User: An arginine on a helix of the Oxalobacter DUF1799 domain-containing protein sits among hydrophobic residues, facing an antibody Fv. How does the Fv meet it?

Target: MRQDADDFLVWPENMETVGLFLSLETQWMMSNGLSGCFHVGLSYPALETAMRLMEIPDKPEMFKRIRVMELAALEVFDKKLKEVKNGR

Starting Fv: VH: QVQLQQPGAELVKPGASVKLSCKASGYTFTSDLMHWVKQRPGRGLEWIGRIDPKSGVTAYNEKFKSKATLTVDKPSSTAYMALSSLTSADSAVYYCARASIPDYFALDYWGQGTTLTVSS VL: QAVVTQESALTTSPGETVTLTCRSSTGAVKDYDYANWVQEKPDHLFTGLIGGTSHRLPGVPARFSGSLIGDKAALTITGGQTEDEAIYFCALDYKPAMVFGGGTKLTVL

Predicted complex (target, then binder):
Amino acid sequence: MRQDADDFLVWPENMETVGLFLSLETQWMMSNGLSGCFHVGLSYPALETAMRLMEIPDKPEMFKRIRVMELAALEVFDKKLKEVKNGR
Amino acid sequence: QVQLQQPGAELVKPGASVKLSCKASGYTFTSDLMHWVKQRPGRGLEWIGRIDPKSGVTAYNEKFKSKATLTVDKPSSTAYMALSSLTSADSAVYYCARASIPDYFALDYWGQGTTLTVSS
Amino acid sequence: QAVVTQESALTTSPGETVTLTCRSSTGAVKDYDYANWVQEKPDHLFTGLIGGTSHRLPGVPARFSGSLIGDKAALTITGGQTEDEAIYFCALDYKPAMVFGGGTKLTVL
């Protein structure tokens, strides 16, 4: 399954946020459900480490932006999971 | 003004199910998350779970995963929590609380709570 | 299972500064634990105060502030008032679960 970061529209002023989000593609926490493994959310310790290494100046604001992208990604993951369950 | 309206009380028998409601008004229902919280007699608060009303995506406290089911009805701006196989341990006050995404996901507005009594 | 610990009770006087703390059993509280502070007044009246560790919600009096102090999240009331007598809960986001502390009863004499 393709990483859902590709599903987001990118504006020039959002490139740093998208770059950070994409850097975390291997840091998703997973759980088990009725249709198999599903995404729970990003590892926030990993996000903090990445923000520190990238020298993000407003970490609370960037963290909030990443959480918004996380919610959008979770919606996409949920739709794909439901499509498999319904045989679509 | 943001308001979350909950019924004041529910009386149910052990073994039954109940569906608690939380009607939201004063904001765009699908723009923020809805949380559910249990308060037992005394003081403790337990987080039950959350739902994103836009997508229907949920997350649950493992303790409540088999007890609670969160849903929404977008047209009526109403969040629901269904509780199954009720026992006296489920007697508590249950709150819905909004998590405001612009305000760093803070639990800013709470319902008045529904007092659930599970009694023979 | 993570446990969030708060002082069970604190007493202050009008005009005094008081600090409530929120400790995590898993280690030092970090900004990404997104400490949330909520006030409960009589008859189950809950009001949010702070989110994201330090973000004061619109309409919350400026005397309320959130921070990290040492290993704990903290709610500081600078110049407390009699109306601040309430129970204060903190919550930490441990993903997937949010965990509330036991609450601190603040008495203002």
């Amino acid at each position: 399954m393709r990483q859902d970061a590709d599903d987001f529209l990118v504006w020039p002023e959002n490139m740093e946020t998208v770059g950070l989000f994409l850097s975390l593609e291997t840091q998703w926490m997973m759980s088990n459900g009725l249709s198999g493994c599903f995404h729970v959310g990003l590892s926030y310790p990993a996000l903090e480490t990445a923000m520190r290494l990238m020298e993000i100046p407003d970490k609370p604001e960037m963290f909030k932006r990443i959480r918004v992208m996380e919610l959008a990604a979770l919606e996409v993951f949920d739709k794909k999971l439901k499509e498999v369950k319904n045989g679509r | 003004q943001v308001q979350l309206q909950q019924p004041g009380a529910e009386l149910v028998k052990p073994g039954a199910s109940v569906k608690l409601s939380c009607k939201a008004s004063g904001y765009t229902f699908t723009s923020d998350l809805m949380h559910w919280v249990k308060q037992r007699p005394g003081r403790g608060l337990e987080w039950i779970g959350r739902i994103d009303p836009k997508s229907g995506v949920t997350a649950y406290n493992e303790k409540f995963k088999s007890k609670a089911t969160l849903t929404v009805d977008k047209p009526s701006s109403t969040a629901y929590m269904a509780l199954s196989s009720l026992t006296s341990a489920d007697s508590a006050v249950y709150y819905c609380a909004r998590a405001s995404i612009p305000d760093y996901f803070a639990l800013d507005y709470w319902g008045q709570g529904t007092t659930l009594t599970v009694s023979s | 299972q993570a446990v969030v610990t708060q002082e069970s009770a604190l007493t202050t006087s009008p005009g005094e500064t008081v600090t409530l703390t929120c400790r995590s059993s898993t280690g030092a509280v970090k900004d990404y634990d997104y400490a949330n502070w909520v006030q409960e007044k009589p008859d189950h009246l809950f009001t949010g105060l702070i989110g994201g560790t330090s973000h004061r919600l619109p309409g919350v009096p400026a005397r309320f502030s959130g921070s990290l102090i040492g290993d704990k999240a903290a709610l500081t009331i600078t110049g407390g008032q009699t109306e601040d007598e309430a129970i204060y809960f903190c919550a930490l986001d441990y993903k997937p679960a949010m965990v509330f502390g036991g609450g601190t009863k603040l008495t203002v004499l």

Advisor: That arginine, target R67, forms a salt bridge with VL D93 and lies against VH F105 and VL Y34. Numbering is sequential along each chain. None of these binders has been made or assayed, so structures and outcomes alike are computed.

User: With this design as the reference, could VH L33A boost binding?

Advisor: No, it likely reduces binding sharply. The CDR-H1 leucine rests on target L71, and with alanine the complex cannot be modelled reliably. A methyl group is probably too short to keep that hydrophobic contact.

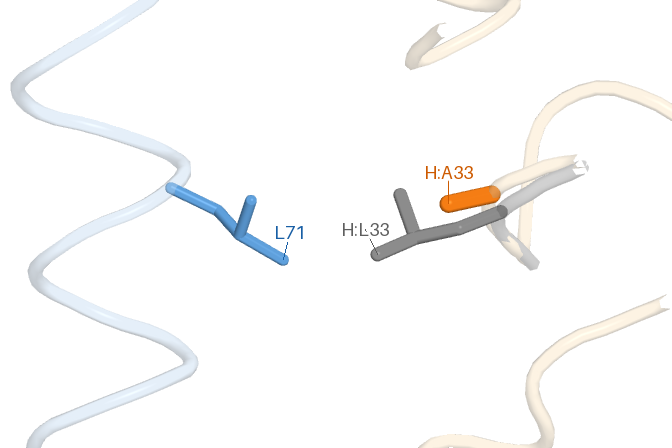
VH L33A beside target L71, with the old side chain gray, the new one orange and the target blue. Dashes in these pictures mark polar contacts in a single prediction; the discussion ignores those that don't recur across predictions.

User: Should VH V57D be considered a gain-of-binding mutation?

Advisor: No, a large loss is predicted. The CDR-H2 valine lies against target D78, and the mutant has no dependable placement. Two neighboring carboxylates would plausibly repel each other.

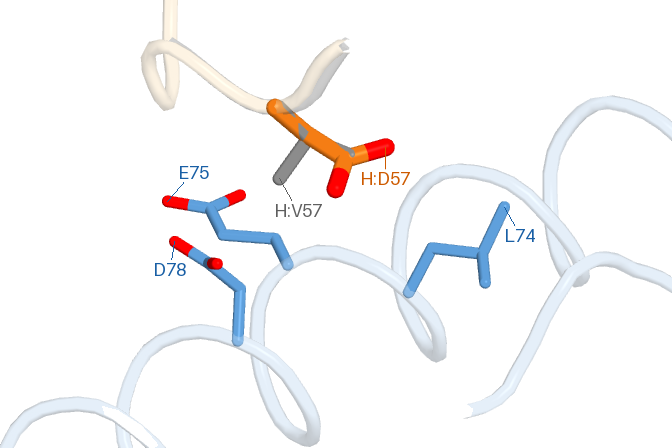
VH V57D with target L74, E75 and D78.

User: Which binds more tightly, VL Y32V/Y34F or the reference?

Advisor: The reference, by a wide predicted margin. In CDR-L1, Y32 covers target Y44, P45, E48 and F63, while VL Y34 meets target F63 and R67. The mutant's binding mode is unresolved. Losing the first ring or the second hydroxyl could matter, but their effects cannot be separated.

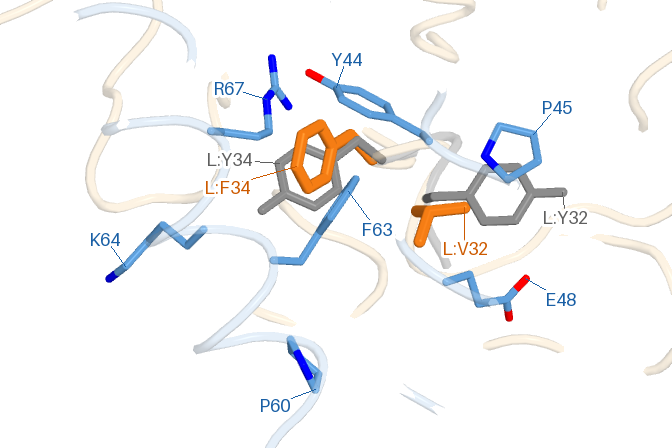
VL Y32V/Y34F with target Y44, E48, F63 and R67.

User: Could VH S55H strengthen binding?

Advisor: No, here it likely weakens it. The CDR-H2 serine touches target E75. No trustworthy structure emerges with histidine, so the contacts leave the loss unexplained.

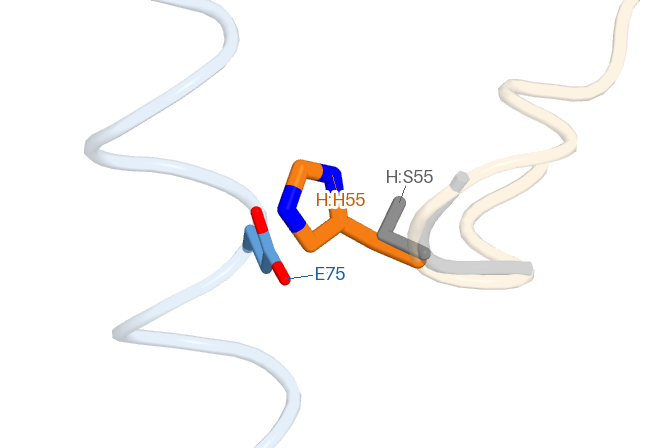
VH S55H beside target E75.

User: Does VH D52S count as a gain?

Advisor: No, it is predicted to lose binding. This CDR-H2 aspartate only grazes target L71, yet the mutant's position is uncertain. The aspartate may help shape its loop.

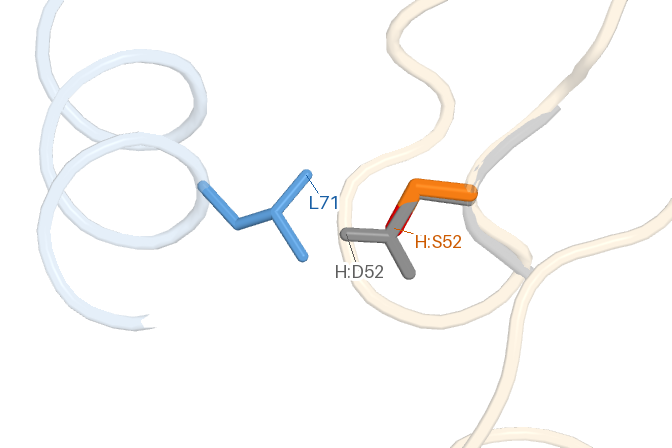
VH D52S beside target L71.

User: Compare VL K95G with the reference: which holds tighter?

Advisor: The mutant is predicted to, and becomes the reference. The CDR-L3 lysine contacts target M29, G41 and Y44 and pairs with E70, whereas glycine merely brushes Y44. Elsewhere, VH F105 gains target K64, VL D31 reaches target P60, and VL Y34 hydrogen-bonds to that proline's backbone. Removing the long side chain may let the Fv settle in a way that outweighs the lost salt bridge.

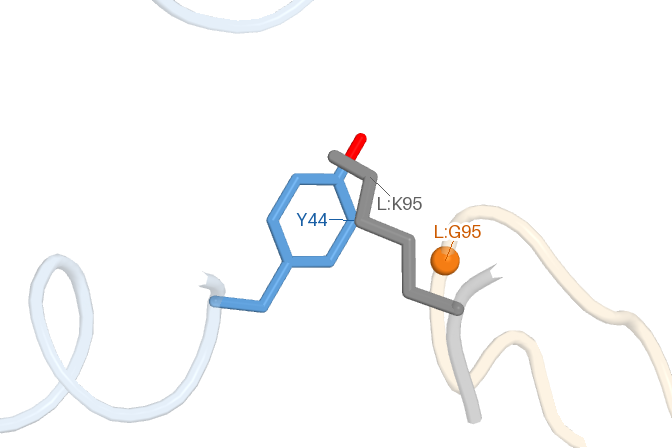
VL K95G beside target Y44.

User: Could VH Y104T raise affinity?

Advisor: No, it likely lowers it greatly. In the starting complex, this CDR-H3 tyrosine lies over target P60 and K64 and hydrogen-bonds to E61. Threonine yields no convincing complex, probably because it cannot span that surface.

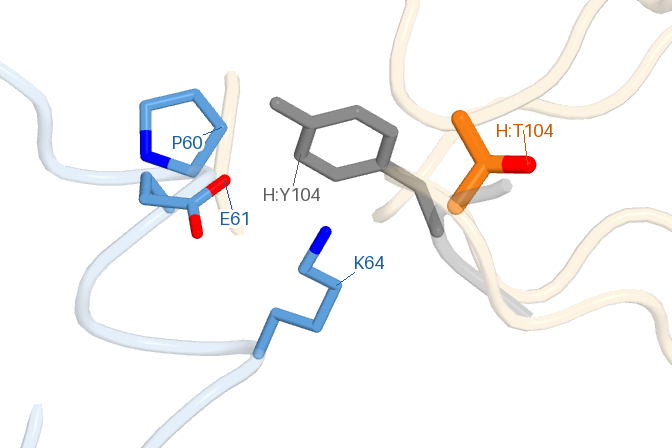
VH Y104T with target P60, E61 and K64.

User: Is VL Y94W a gain-of-binding mutation?

Advisor: No, it is predicted to be neutral, so tyrosine stays. Either ring only skims target Y44, and the larger one finds nothing more to cover.

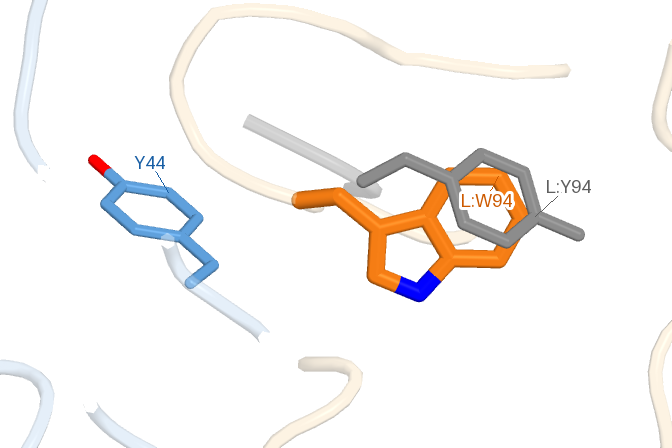
VL Y94W beside target Y44.

User: Which binds better, VL D31Y/Y32L or the reference?

Advisor: The reference is expected to, by far. There, VL D31 touches target P60, while VL Y32 hydrogen-bonds to target E48 and contacts M51, K59 and F63. The mutant cannot be placed with confidence. Leucine cannot make that hydrogen bond, but the added bulk at VL 31 may share the blame.

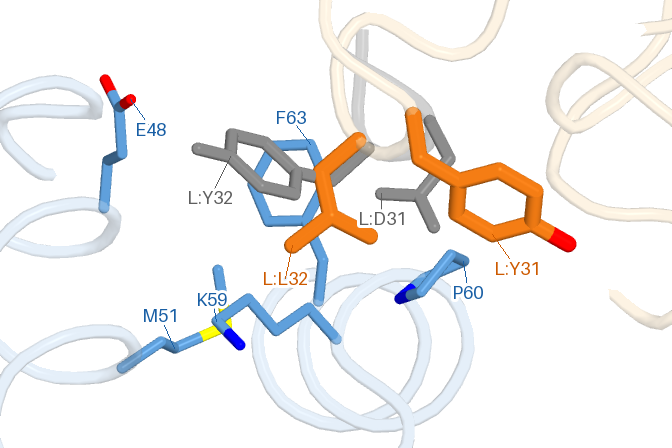
VL D31Y/Y32L with target E48, M51, K59, P60 and F63.

User: Could VL P96Y boost binding?

Advisor: Yes, it likely does, and it joins VL K95G in the reference. Proline hardly reaches target M29, while tyrosine lies against both M29 and V40 on the strands. Covering these hydrophobic side chains seems to outweigh losing the VH F105 contact with target K64 and the VL D31 and Y34 contacts with target P60.

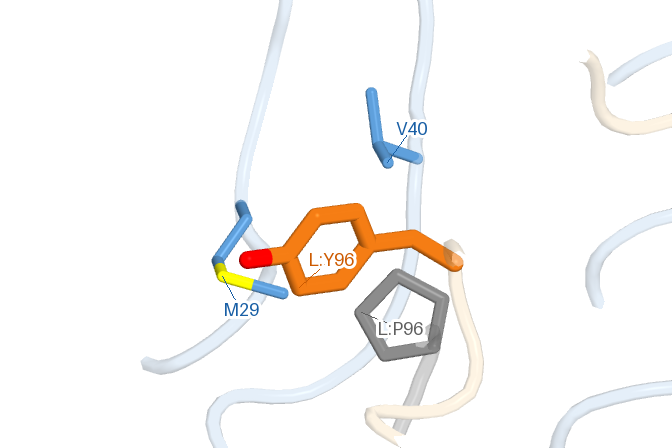
VL P96Y with target M29 and V40.

User: Should VH S55H/VL Y34V be considered a gain?

Advisor: Yes, it gains predicted binding, and both mutations carry forward. Histidine extends serine's contact with target E75 to L71 and A72, while valine keeps target F63 and releases R67. VH D52 now meets target L71, and VH F105 trades L71 for K64. VH V57 loses target D78, and VL Y32 loses target F63.

Histidine alone fares worse in the starting design, so its effect may depend on the valine or the altered CDR-L3. Neither mutation earns sole credit.

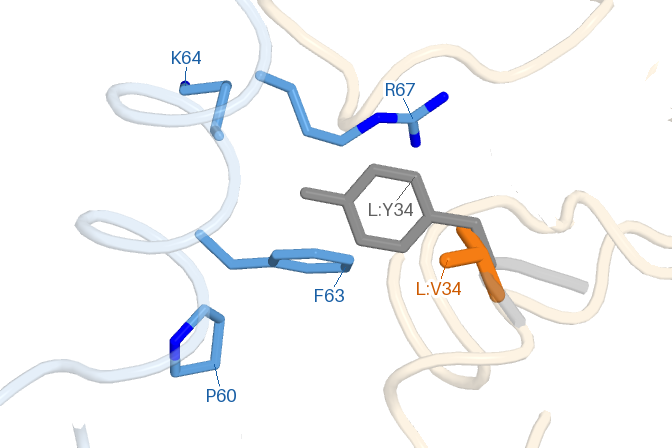
VL Y34V with target P60, F63, K64 and R67.

User: Which is tighter, VH S31D/K54Y or this reference?

Advisor: Neither; they are predicted to be equivalent, and the reference stays. Neither original residue steadily touches the target. The aspartate brushes target M1 and R2, and the tyrosine leans on R2. That arginine also gains a backbone hydrogen bond with VH T30 and a salt bridge with VH D52, while VH H55 hydrogen-bonds to target E75. Pinning a possibly mobile chain end may cost as much as it returns.

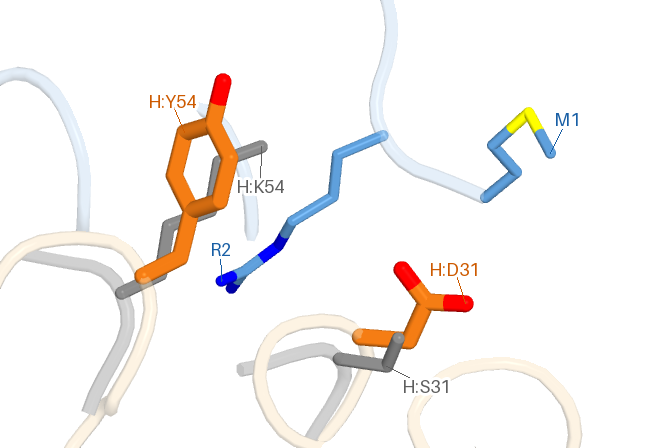
VH S31D/K54Y with target M1 and R2.

User: Could VH H55F improve affinity?

Advisor: No, it likely reduces it. Phenylalanine keeps target A72 and E75, but both this position and VH D52 lose target L71. A smaller, polar ring may fit better beside the glutamate.

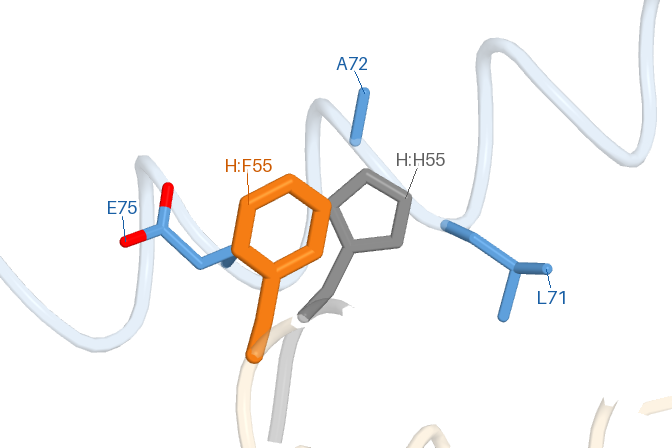
VH H55F with target L71, A72 and E75.

User: Is VH S31D alone a gain?

Advisor: No, computed binding is unchanged. Neither serine nor aspartate makes a lasting target contact from this CDR-H1 position.

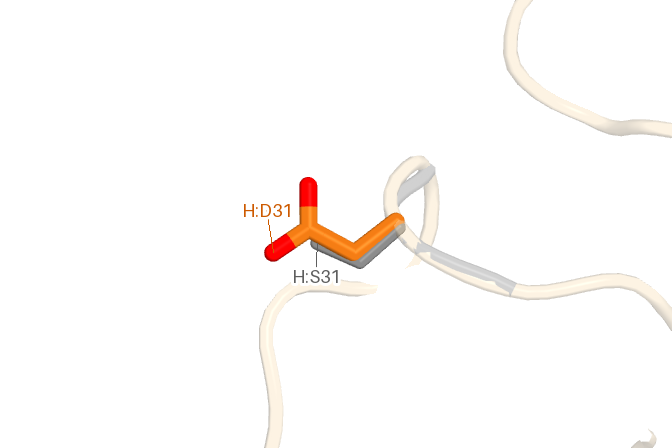
Close-up of VH S31D.

User: And which binds more tightly, VH K54Y alone or the reference?

Advisor: They look equivalent in the predictions, so lysine stays. Tyrosine again meets target R2, and the same polar contacts appear at VH T30, D52 and H55. They therefore arise without VH S31D, and show that more contacts need not mean better predicted binding.

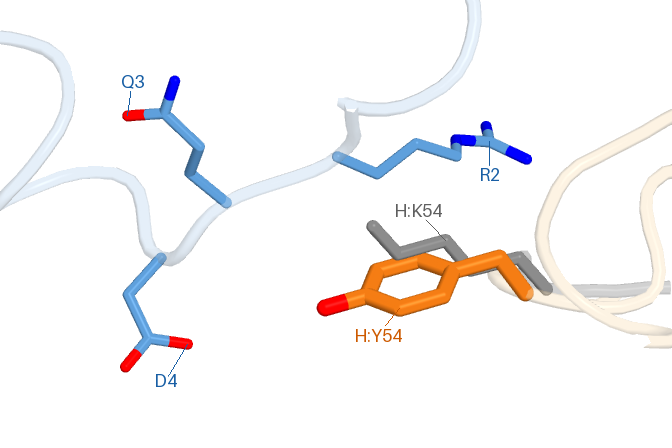
VH K54Y with target R2, Q3 and D4.

User: Could VL V34L boost binding?

Advisor: No, binding likely stays level, and valine remains. Leucine keeps target F63, adds R67 and restores the contact between VL Y32 and target F63. Either aliphatic side chain appears sufficient.

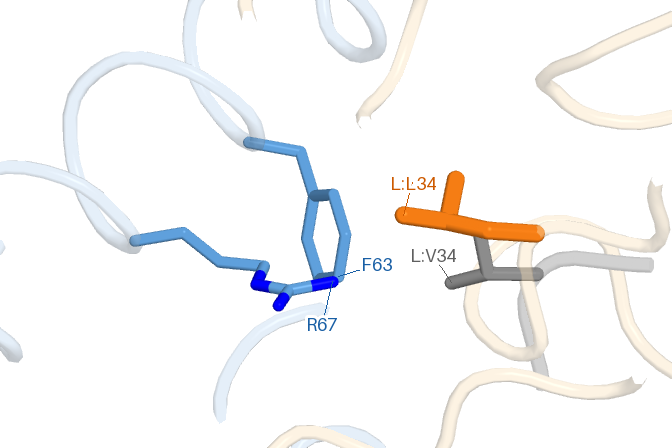
VL V34L with target F63 and R67.

User: Should VH H55K/P102W be considered a gain?

Advisor: No, the predicted loss is large. Lysine retains target E75 but gives up L71 and A72. Tryptophan keeps proline's backbone hydrogen bond to target K64 and also presses against that residue. VH D52 loses target L71, VH F105 shifts from K64 back to L71, and VH V57 regains target D78. Poorer coverage of the helix or a crowded CDR-H3 could be responsible.

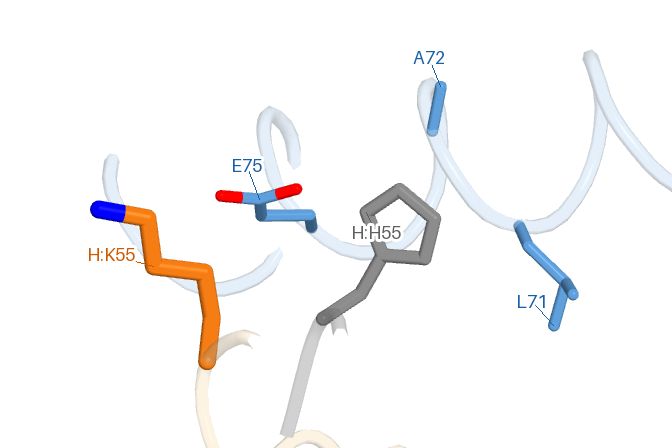
VH H55K with target L71, A72 and E75.

User: Which design comes out best overall?

Advisor: The one carrying VH S55H and VL Y34V/K95G/P96Y. It is predicted to bind far better than the start, and its interface is modelled with confidence.

Its sequence: VH: QVQLQQPGAELVKPGASVKLSCKASGYTFTSDLMHWVKQRPGRGLEWIGRIDPKHGVTAYNEKFKSKATLTVDKPSSTAYMALSSLTSADSAVYYCARASIPDYFALDYWGQGTTLTVSS VL: QAVVTQESALTTSPGETVTLTCRSSTGAVKDYDVANWVQEKPDHLFTGLIGGTSHRLPGVPARFSGSLIGDKAALTITGGQTEDEAIYFCALDYGYAMVFGGGTKLTVL

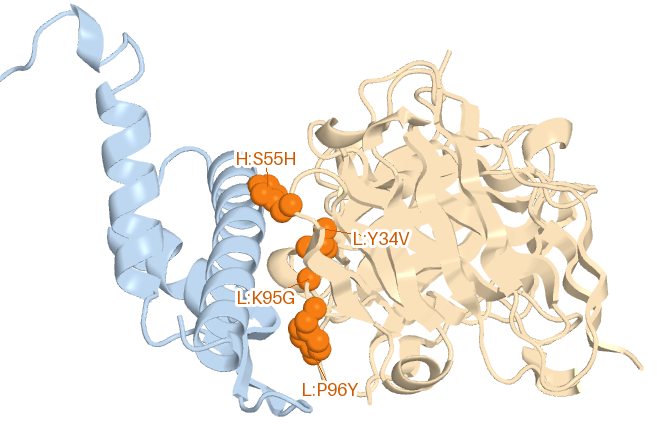
The whole complex, with the target pale blue, the Fv pale orange and the side chains that differ from the start as orange spheres.

User: What does this target want from a binder?

Advisor: The predictions favor covering the helix around target L71 and E75 with leucine at VH 33, aspartate at VH 52, valine at VH 57 and, alongside the VL mutations, histidine at VH 55. Aromatic VH Y104 and F105 cover target P60, K64 and R67, supported by the backbone of VH P102 and the salt bridge from VL D93, though F105 and D93 are never varied.

On the light chain, they favor tyrosine at VL 32 against target Y44, P45 and E48, valine or leucine at VL 34 against target F63, and glycine at VL 95 beside a tyrosine at VL 96 that covers target M29 and V40.

They disfavor shrinking VH L33, D52 or Y104, placing an acid at VH 57 or phenylalanine at VH 55, and the paired mutations that replace VL Y32 or VH P102. Reaching for the target's N-terminus brings no predicted benefit.